An antibody Fv against the ubiquitin-like modifier HUB1

The starting design was an antibody Fv that sat on HUB1, a small eukaryotic ubiquitin-like modifier, mainly through its heavy chain. CDR-H1 and CDR-H2 covered a helical face, while the long CDR-H3 reached across to a neighbouring strand. All structures here were computed, and every binding outcome was inferred from them without measurement.

Target sequence: MQLWIYKAAMIEIVCNDRLGKKVRVKCNPDDTIRDLKLLIAAQTGTKPEKIVLKKWYTVYKDHITLDDYEIHDGMNLEMYYQ

Starting design: VH: QVQLVQSGAEVKKPGSSVKVSCKASGGDVRTLQVSWVRQAPGQGLEWMGWIFLHLKRTNYAQKFQGRVIITADESSNTAYMELNSLKSEDTAVYYCAKIQNINDGPDTSVEFYYLDIWGQGTMVTVSS VL: DIVLTQTPLSLPVSLGDQASISCRSSQSLLYSNGNSYLHWYLQKPGQSPKLLIYKASTRFSGVPDRFSGSGSGTDFTLKISRVEAEDLGVYFCSQGVDDYPSTFGAGTKLELK

Backbone model:
Amino acid sequence: MQLWIYKAAMIEIVCNDRLGKKVRVKCNPDDTIRDLKLLIAAQTGTKPEKIVLKKWYTVYKDHITLDDYEIHDGMNLEMYYQ
Amino acid sequence: QVQLVQSGAEVKKPGSSVKVSCKASGGDVRTLQVSWVRQAPGQGLEWMGWIFLHLKRTNYAQKFQGRVIITADESSNTAYMELNSLKSEDTAVYYCAKIQNINDGPDTSVEFYYLDIWGQGTMVTVSS
Amino acid sequence: DIVLTQTPLSLPVSLGDQASISCRSSQSLLYSNGNSYLHWYLQKPGQSPKLLIYKASTRFSGVPDRFSGSGSGTDFTLKISRVEAEDLGVYFCSQGVDDYPSTFGAGTKLELK
């Protein structure tokens, strides 16, 4: 039985912290980085305002969507706490 | 610690609708996910759906798809469950409960959870 | 859906007895990390359910050590070493994963003889 409501296809991304922990998050491409941080916080028990996400030279800003940053299914992001 | 307080008991006629509220207070409610579970008299527990309160992301049990609407008001930290087209078999106590995700080890590829905090329950009686 | 089958459905006891309640899952709840994601709740008369045990054997905060959970995969047991009056009520096993339906056993009523 399929329980999810059909909308846009969900993606799964991997957030890696500095201690080697991987947080896999199912999210929507139109979620914002803030939304993603809330999902991570719920899964990990951390505070969302403490979470910083980045990849290469980009520090991801809260108000921008995953789509706008071209964050795709299976991508790995770096995660650290501020 | 989060607390969940539900609205009072309701008596409804068949064919009508009910909307039960679940107000969250205490603790960090920004990541609050609330599950709705009902219990008919003398029977077991039946999951209805859940909501991530601040994201308003929902999921519904197939049985209730099309009859249940789960919503939230972020400003009051309140979740709502509305059940439409009521029948006598919808007579039950309706609970909201906090979803607690289990964070096991360095790779969390599957989200496991339990329900750690429950509201006091709301009796809904459907009778003519 | 994962079906959870509890036995017995009614368990009459005297205070001070040891009690044992079984839960069998239609699918394995054991995952590659070695944990089994089966949880136990107690619903006392007139109250909402309360979590007792999660991940088969981990006691929730504030739960007395007379409660213990065991088992893995498909077969799980909740034991109460010495039943007290406050332990009477209905015990449910449960599972929840991702966005699949959370399911519950039918319950075991622990009641006085």
């Amino acid at each position: 039985m399929q329980l999810w409501i059909y909308k846009a296809a969900m993606i799964e991304i991997v957030c890696n912290d500095r201690l080697g922990k991987k947080v896999r998050v199912k999210c929507n491409p139109d979620d914002t980085i803030r939304d993603l941080k809330l999902l991570i916080a719920a899964q990990t028990g951390t505070k969302p305002e403490k979470i910083v996400l980045k990849k290469w030279y980009t520090v991801y800003k809260d108000h921008i969507t995953l789509d706008d940053y071209e964050i795709h299914d299976g991508m790995n992001l770096e995660m650290y706490y501020q | 610690q989060v607390q969940l307080v539900q609205s009072g008991a309701e008596v409804k006629k068949p064919g009508s609708s009910v909307k039960v509220s679940c107000k969250a207070s205490g603790g960090d409610v920004r990541t609050l996910q609330v599950s709705w579970v009902r219990q008919a008299p003398g029977q077991g527990l039946e999951w209805m759906g859940w909501i991530f309160l601040h994201l308003k992301r929902t999921n519904y049990a197939q049985k209730f798809q099309g009859r249940v609407i789960i919503t939230a008001d972020e400003s009051s930290n309140t979740a709502y469950m509305e059940l439409n087209s009521l029948k006598s078999e919808d007579t039950a106590v309706y609970y909201c409960a906090k979803i607690q995700n289990i964070n096991d080890g360095p790779d969390t590829s599957v989200e496991f959870y339990y329900l750690d905090i429950w509201g006091q329950g709301t009796m809904v009686t459907v009778s003519s | 859906d994962i079906v959870l089958t509890q036995t017995p459905l009614s368990l009459p006891v005297s205070l001070g007895d040891q009690a044992s309640i079984s839960c069998r899952s239609s699918q394995s709840l054991l995952y590659s990390n070695g944990n089994s994601y089966l949880h136990w709740y107690l619903q006392k008369p007139g109250q909402s359910p309360k979590l007792l045990i999660y991940k088969a054997s981990t006691r929730f905060s504030g739960v007395p050590d007379r409660f213990s959970g065991s088992g893995s995969g498909t077969d799980f047991t909740l034991k109460i070493s010495r039943v007290e009056a406050e332990d009477l009520g209905v015990y449910f096993c449960s599972q929840g994963v991702d966005d699949y339906p959370s399911t519950f056993g039918a319950g075991t009523k622990l009641e006085l003889k």

Numbering runs sequentially along each chain and follows no antibody scheme. Heavy-chain Thr31, Phe52 and Leu55 lay against the target helix bearing Leu38, Leu39 and Ala42, and heavy-chain Pro106 and Thr108 paired with the backbone of target Lys22. Salt bridges joined heavy-chain Arg30 to target Glu49, heavy-chain Asp107 to target Arg24, and light-chain Asp98 to target Lys26. Each step mutated the best design so far, called the parent sequence, and was compared with it.

Step 1. Heavy-chain Arg30→Ile replaced a CDR-H1 arginine that rested on target Pro48 and paired with Glu49. The predicted binding hardly changed, and the parent sequence stayed. The isoleucine gave up the salt bridge but lay against target Leu38 and Pro48, so added hydrophobic contact may have offset the lost charge pair.

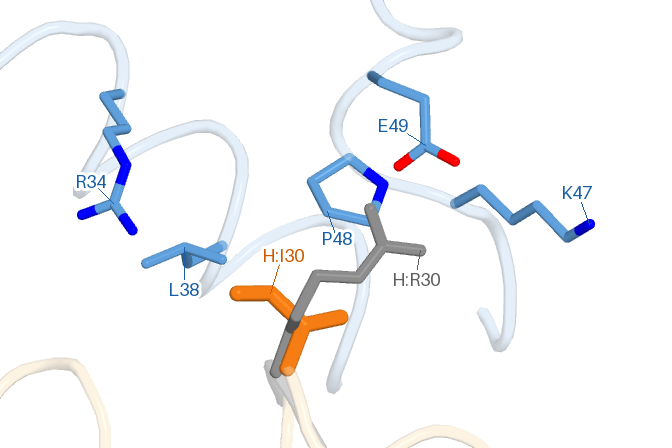
Heavy-chain Arg30→Ile near target Leu38, Pro48 and Glu49, with the old side chain gray, the new one orange and target residues blue. In every panel, a dashed line is a polar contact in that particular model; the description keeps to bonds found in a majority of the models.

Step 2. Heavy-chain Ser109→Glu put an acid where a CDR-H3 serine had leaned on target Arg24. With it in place, the modelled binder appeared to match the parent sequence, which was retained. The glutamate only grazed target Arg24 and Lys26, and heavy-chain Asp107 lost its salt bridge to that arginine. Being near basic residues was evidently not enough to make a useful ion pair.

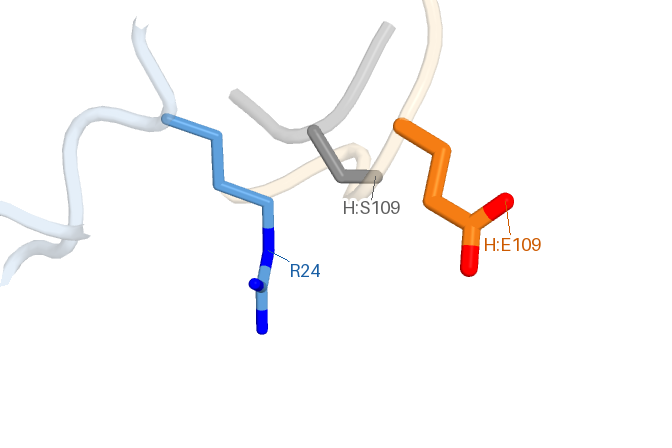
Heavy-chain Ser109→Glu beside target Arg24.

Step 3. Heavy-chain Gly105→Ser came with light-chain Asp99→Gln. The CDR-H3 glycine had hydrogen-bonded through its backbone to target Lys21, and the CDR-L3 aspartate had brushed target Trp4. The pair produced essentially unaltered predicted binding and was not kept. Neither new residue held a consistent contact, and heavy-chain Asn103 and Pro106 lost their hydrogen bonds to target Lys21 and Lys22, which suggests that those bonds contributed little.

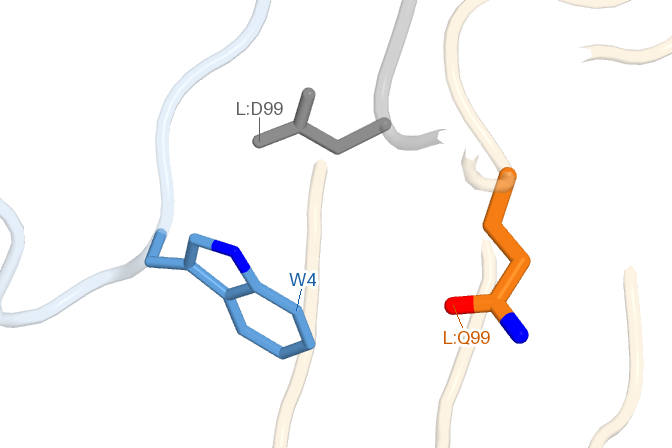
Light-chain Asp99→Gln near target Trp4, with the old binder superposed on the new pose.

Step 4. Light-chain Asp98→Glu lengthened the CDR-L3 acid that paired with target Lys26. As I read the prediction, this was a gain for binding, and it became the parent sequence. The glutamate itself made no lasting contact. Target Lys26 instead took a hydrogen bond from the backbone of heavy-chain Ser109 and paired with light-chain Asp99, while CDR-H3 shed bonds to target Lys21 and Lys22. The benefit may have come from this rearrangement, though the contacts do not clearly explain it.

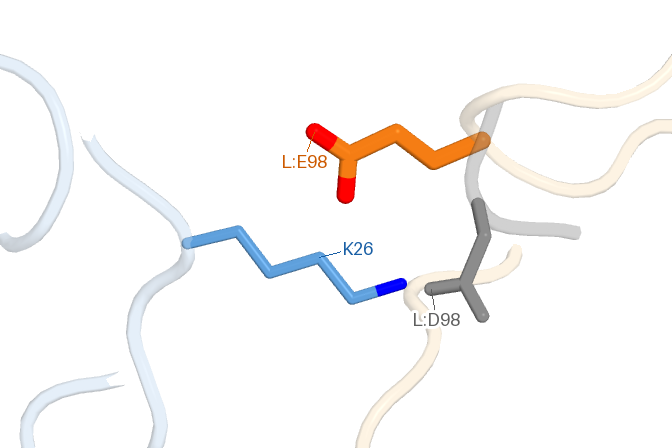
Light-chain Asp98→Glu beside target Lys26.

Step 5. Heavy-chain His54→Phe, Arg57→Thr and Ser109→Asp were made together. In CDR-H2, His54 had no regular partner and Arg57 only skimmed target Met10, Lys26 and Leu39, while in CDR-H3 Ser109 hydrogen-bonded to target Glu12 and Lys26. In predicted binding the variant stood far below the parent sequence and was dropped. It could not be placed reliably on the target. An aspartate beside target Glu12 might be repelled, but no single mutation could be blamed.

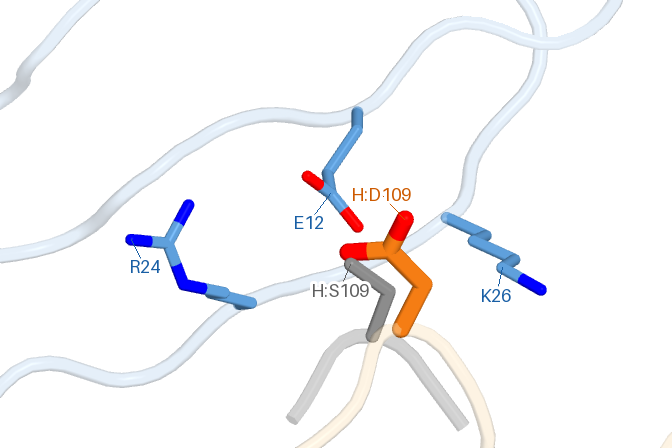
Heavy-chain Ser109→Asp near target Glu12, Arg24 and Lys26, with the variant superposed on the earlier pose.

Step 6. Heavy-chain Phe52→His changed the CDR-H2 ring that lay on target Leu38, Leu39 and Ala42. The computed change in binding was a large decrease, and the phenylalanine stayed. No dependable binding mode emerged. Histidine is smaller and more polar, and this aliphatic patch probably offered nothing to repay the cost of burying its nitrogens.

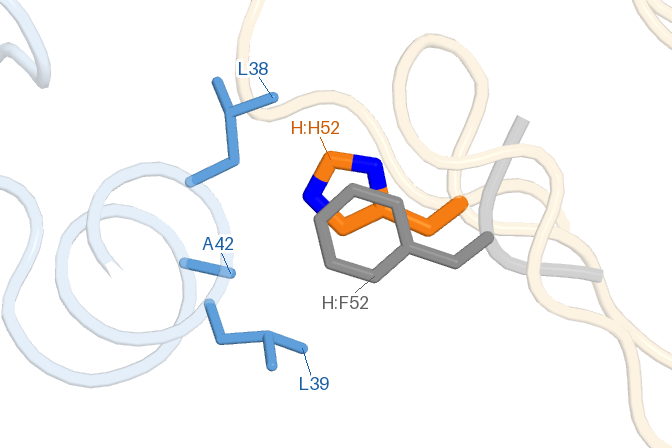
Heavy-chain Phe52→His with target Leu38, Leu39 and Ala42.

Step 7. Heavy-chain Asn101→Phe was combined with Ser109→Asp, both in CDR-H3. The asparagine had lightly touched target Ala42 and Gln43, and the serine had bonded to target Glu12 and Lys26. With both mutations in place, the binder was predicted to underperform the parent sequence and was set aside. The phenylalanine settled against target Gln43, but the aspartate lost the serine's hydrogen bonds and scarcely reached target Glu12 and Arg24. That loss may have mattered, although neither mutation was tested alone.

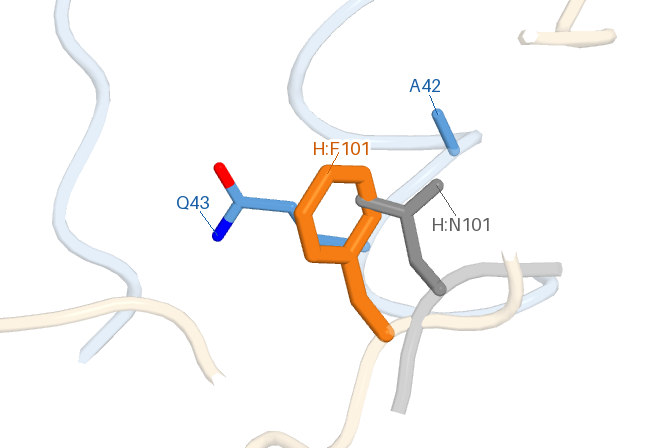
Heavy-chain Asn101→Phe beside target Ala42 and Gln43.

Step 8. Heavy-chain Arg57→Ser came with light-chain Asp99→Glu. The arginine had been skimming target Met10, Lys26 and Leu39, and the aspartate had formed a salt bridge with target Lys26. What they produced was much weaker predicted binding, so neither was kept. The complex was too uncertain to read contacts from. Removing the arginine, disturbing the salt bridge, or both could have been responsible.

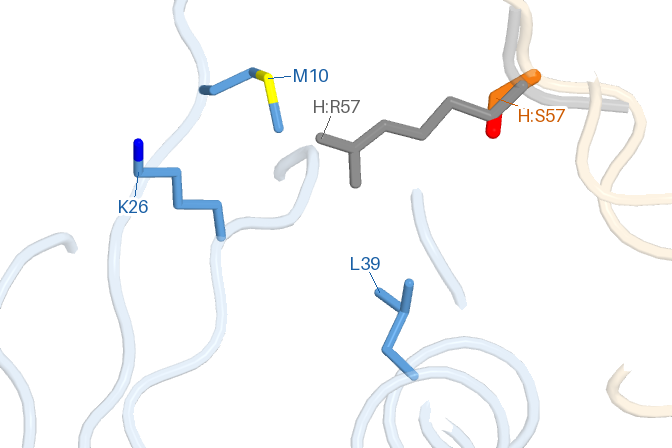
Heavy-chain Arg57→Ser near target Met10, Lys26 and Leu39, with the variant superposed on the earlier pose.

Step 9. Heavy-chain Val110→Tyr was paired with light-chain Tyr31→His. The CDR-H3 valine had only just reached target Lys26, and the CDR-L1 tyrosine had no stable contact. To my eye this was a large gain in predicted binding, and both mutations entered the parent sequence. The new tyrosine lay across target Glu12, Arg24, Val25 and Lys26, hydrogen-bonded to Glu12 and paired backbone to backbone with Arg24. Heavy-chain Gly105 and Thr108 also gained backbone bonds along that strand, although heavy-chain Ser109 lost its bond to target Lys26 and heavy-chain Glu111 left target Gln43. The ring probably anchored the loop against the sheet. The histidine remained out of contact, but a contribution from it could not be excluded.

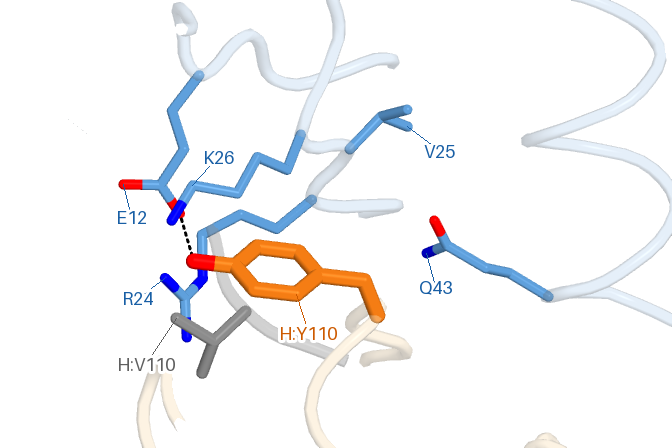
Heavy-chain Val110→Tyr with target Glu12, Arg24, Val25 and Lys26, the old binder superposed on the new pose.

Step 10. Heavy-chain Asp107→Leu and light-chain Glu98→Gln removed two acids, the first grazing target Lys22 and the second without a regular partner. Predicted binding stood about level with the parent sequence, which was retained. The leucine rested against target Lys22 and the glutamine stayed unengaged, so neither charge seemed important at this stage.

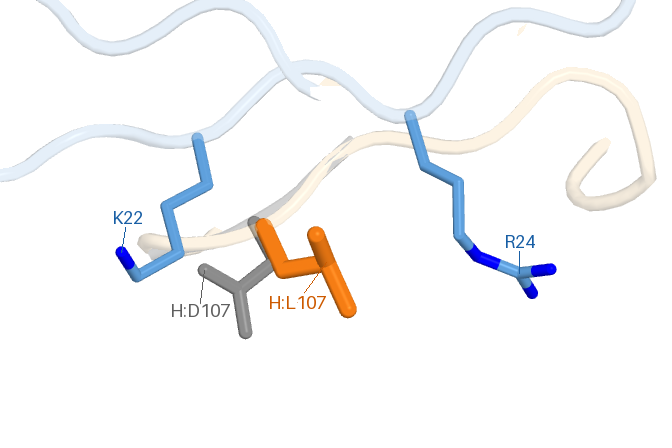
Heavy-chain Asp107→Leu near target Lys22 and Arg24.

Step 11. Heavy-chain Leu55→Phe came with light-chain Gln27→Gly and Pro101→Ala. The CDR-H2 leucine had covered target Asp35, Leu38 and Leu39, while neither light-chain residue consistently met the target. Computed binding increased, and all three mutations were carried forward. The phenylalanine covered the same residues, and the light-chain positions still made no contact. Target Leu38 exchanged its contact with heavy-chain Phe52 for one with heavy-chain Arg30, and heavy-chain Asn101 eased off target Ala42. The larger ring may have fitted the helix surface better, but indirect light-chain effects were also possible.

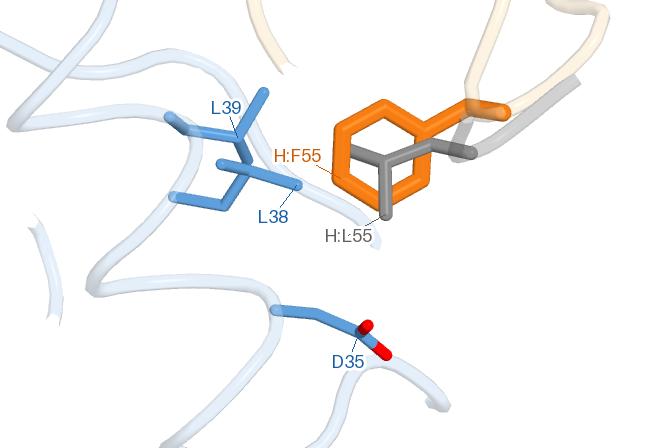
Heavy-chain Leu55→Phe with target Asp35, Leu38 and Leu39.

Step 12. Heavy-chain Tyr110→Leu replaced the ring spanning target Glu12, Arg24, Val25 and Lys26. With leucine there, the modelled binder fell short of the parent sequence, and the tyrosine stayed. The leucine touched only target Lys26, without the hydrogen bonds to Glu12 and Arg24. Like valine before it, it apparently lacked the reach, flat face and hydroxyl that suited this site.

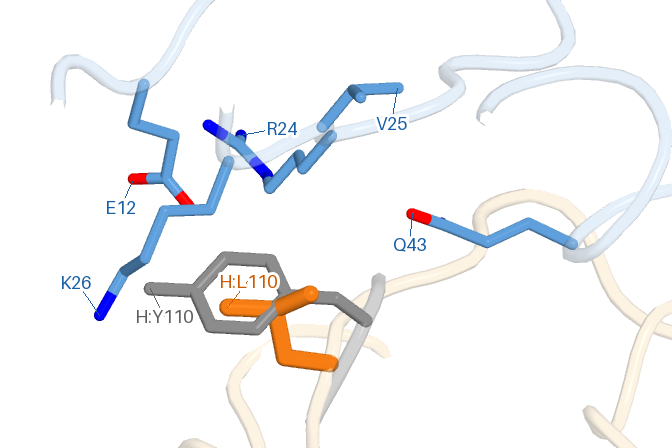
Heavy-chain Tyr110→Leu with target Glu12, Arg24, Val25 and Lys26.

Step 13. Heavy-chain Arg57→Phe removed an arginine that by now formed a salt bridge with target Asp31. The mutation produced far weaker predicted binding and was discarded. The ring found target Met10, but that hydrophobic contact presumably could not replace the charge pair.

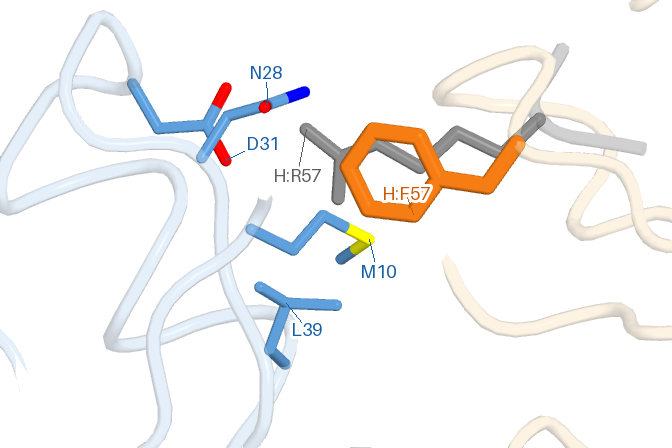
Heavy-chain Arg57→Phe among target Met10, Asn28, Asp31 and Leu39.

Step 14. Heavy-chain Pro106→Asp changed a CDR-H3 residue whose backbone bonded to that of target Lys22. I would call it a non-event for predicted binding, and the proline was retained. The aspartate made the same bond, as one might expect of an interaction that did not use the side chain.

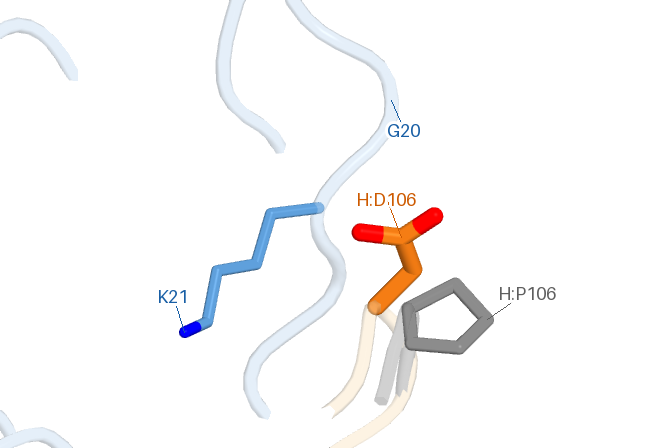
Heavy-chain Pro106→Asp near target Gly20 and Lys21.

Step 15. Heavy-chain Arg57→Met put a long, flexible, neutral side chain in place of the partner of target Asp31. Its predicted standing was far below the parent sequence, so the arginine stayed. The methionine merely brushed target Leu39, and a new contact between heavy-chain Asp107 and target Lys22 did not compensate. Length alone seemed insufficient, which pointed to the charged guanidinium group.

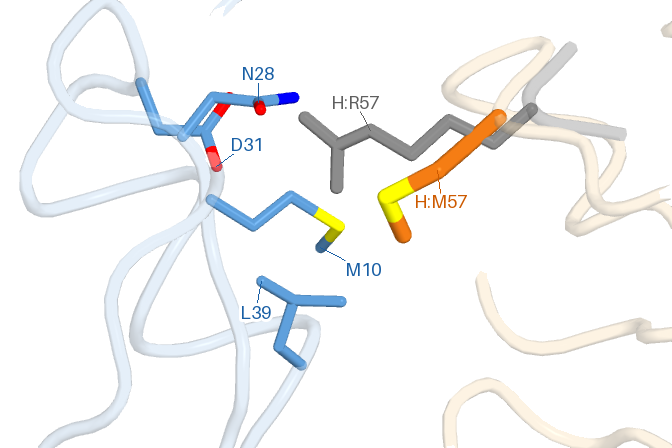
Heavy-chain Arg57→Met among target Met10, Asn28, Asp31 and Leu39.

Step 16. Heavy-chain Pro106→Trp brought a bulky ring to the position paired with the backbone of target Lys22. Computed binding showed no real change, and the parent sequence stood. The backbone bond survived again. Elsewhere, heavy-chain Asn101 and Thr108 gained hydrogen bonds to target Ala42 and Gln43, while heavy-chain Thr108 and Tyr110 lost bonds to target Arg24 and Glu12, respectively. These and other shifts may have roughly cancelled.

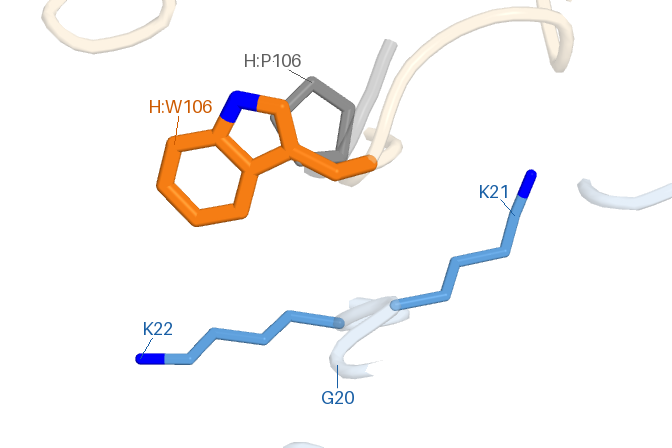
Heavy-chain Pro106→Trp near target Gly20, Lys21 and Lys22.

Step 17. Heavy-chain Phe55→Glu and Arg57→Trp replaced both the ring on target Asp35, Leu38 and Leu39 and the arginine paired with target Asp31. With these in place, the binder was predicted to fall far behind the parent sequence and was dropped. No trustworthy placement was found. A glutamate would likely sit poorly beside an aspartate and leucines, and tryptophan cannot form a salt bridge, but the two effects were not separated.

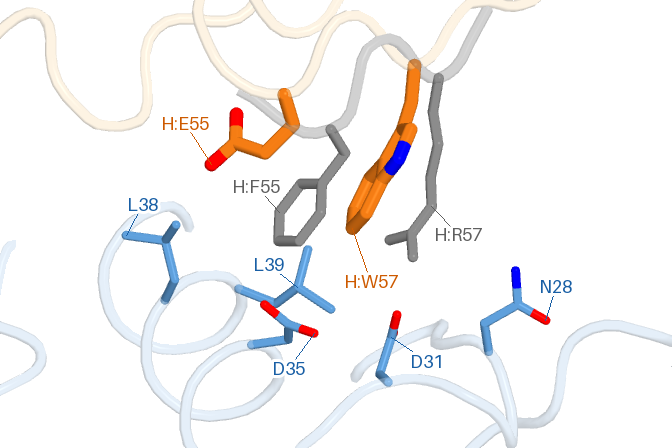
Heavy-chain Phe55→Glu and Arg57→Trp near target Asp31, Asp35, Leu38 and Leu39, with the variant superposed on the earlier pose.

The best design was the one from step 11, which had a confidently modelled interface and was predicted to bind far better than the start. It carried heavy-chain Leu55→Phe and Val110→Tyr, with light-chain Gln27→Gly, Tyr31→His, Asp98→Glu and Pro101→Ala.

Final design: VH: QVQLVQSGAEVKKPGSSVKVSCKASGGDVRTLQVSWVRQAPGQGLEWMGWIFLHFKRTNYAQKFQGRVIITADESSNTAYMELNSLKSEDTAVYYCAKIQNINDGPDTSYEFYYLDIWGQGTMVTVSS VL: DIVLTQTPLSLPVSLGDQASISCRSSGSLLHSNGNSYLHWYLQKPGQSPKLLIYKASTRFSGVPDRFSGSGSGTDFTLKISRVEAEDLGVYFCSQGVEDYASTFGAGTKLELK

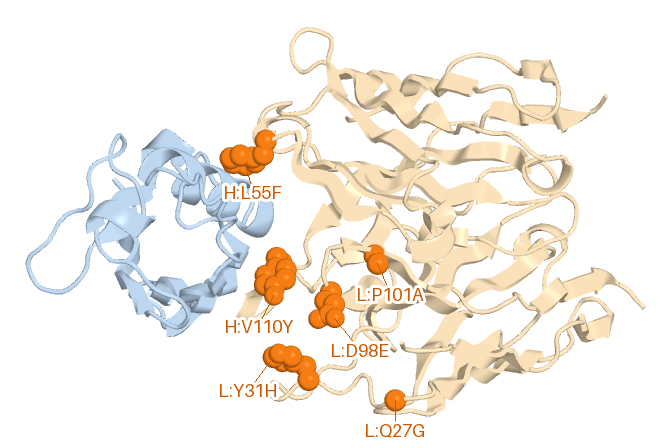
The final complex, with the target pale blue, the binder pale orange and the side chains that differ from the start as orange spheres.

Taken together, the predictions favor a binder that holds both the helix and the neighbouring strand of HUB1. On the helical patch around target Leu38, Leu39 and Ala42, they favor hydrophobic side chains at heavy-chain positions 52 and 55, both phenylalanine in the best design. Beside these they favor heavy-chain Arg57 facing target Asp31, since every variant lacking it was predicted to bind far worse, even before that salt bridge appeared. On the strand they favor heavy-chain Tyr110 lying over target Arg24 to Lys26 and reaching Glu12, with the CDR-H3 backbone paired to target Lys22 and Arg24. Heavy-chain Glu111 and light-chain Asp99 supplied acidic partners for target Arg24 and Lys26, though neither was tested alone.

Heavy-chain positions 30, 106 and 107 tolerated quite different side chains without predicted benefit. The changes to avoid, on these predictions, are a polar ring at heavy-chain 52, a neutral residue at 57 and an aliphatic one at 110. Acids at heavy-chain 55 or 109 never helped either, although most of that evidence came from combined mutations.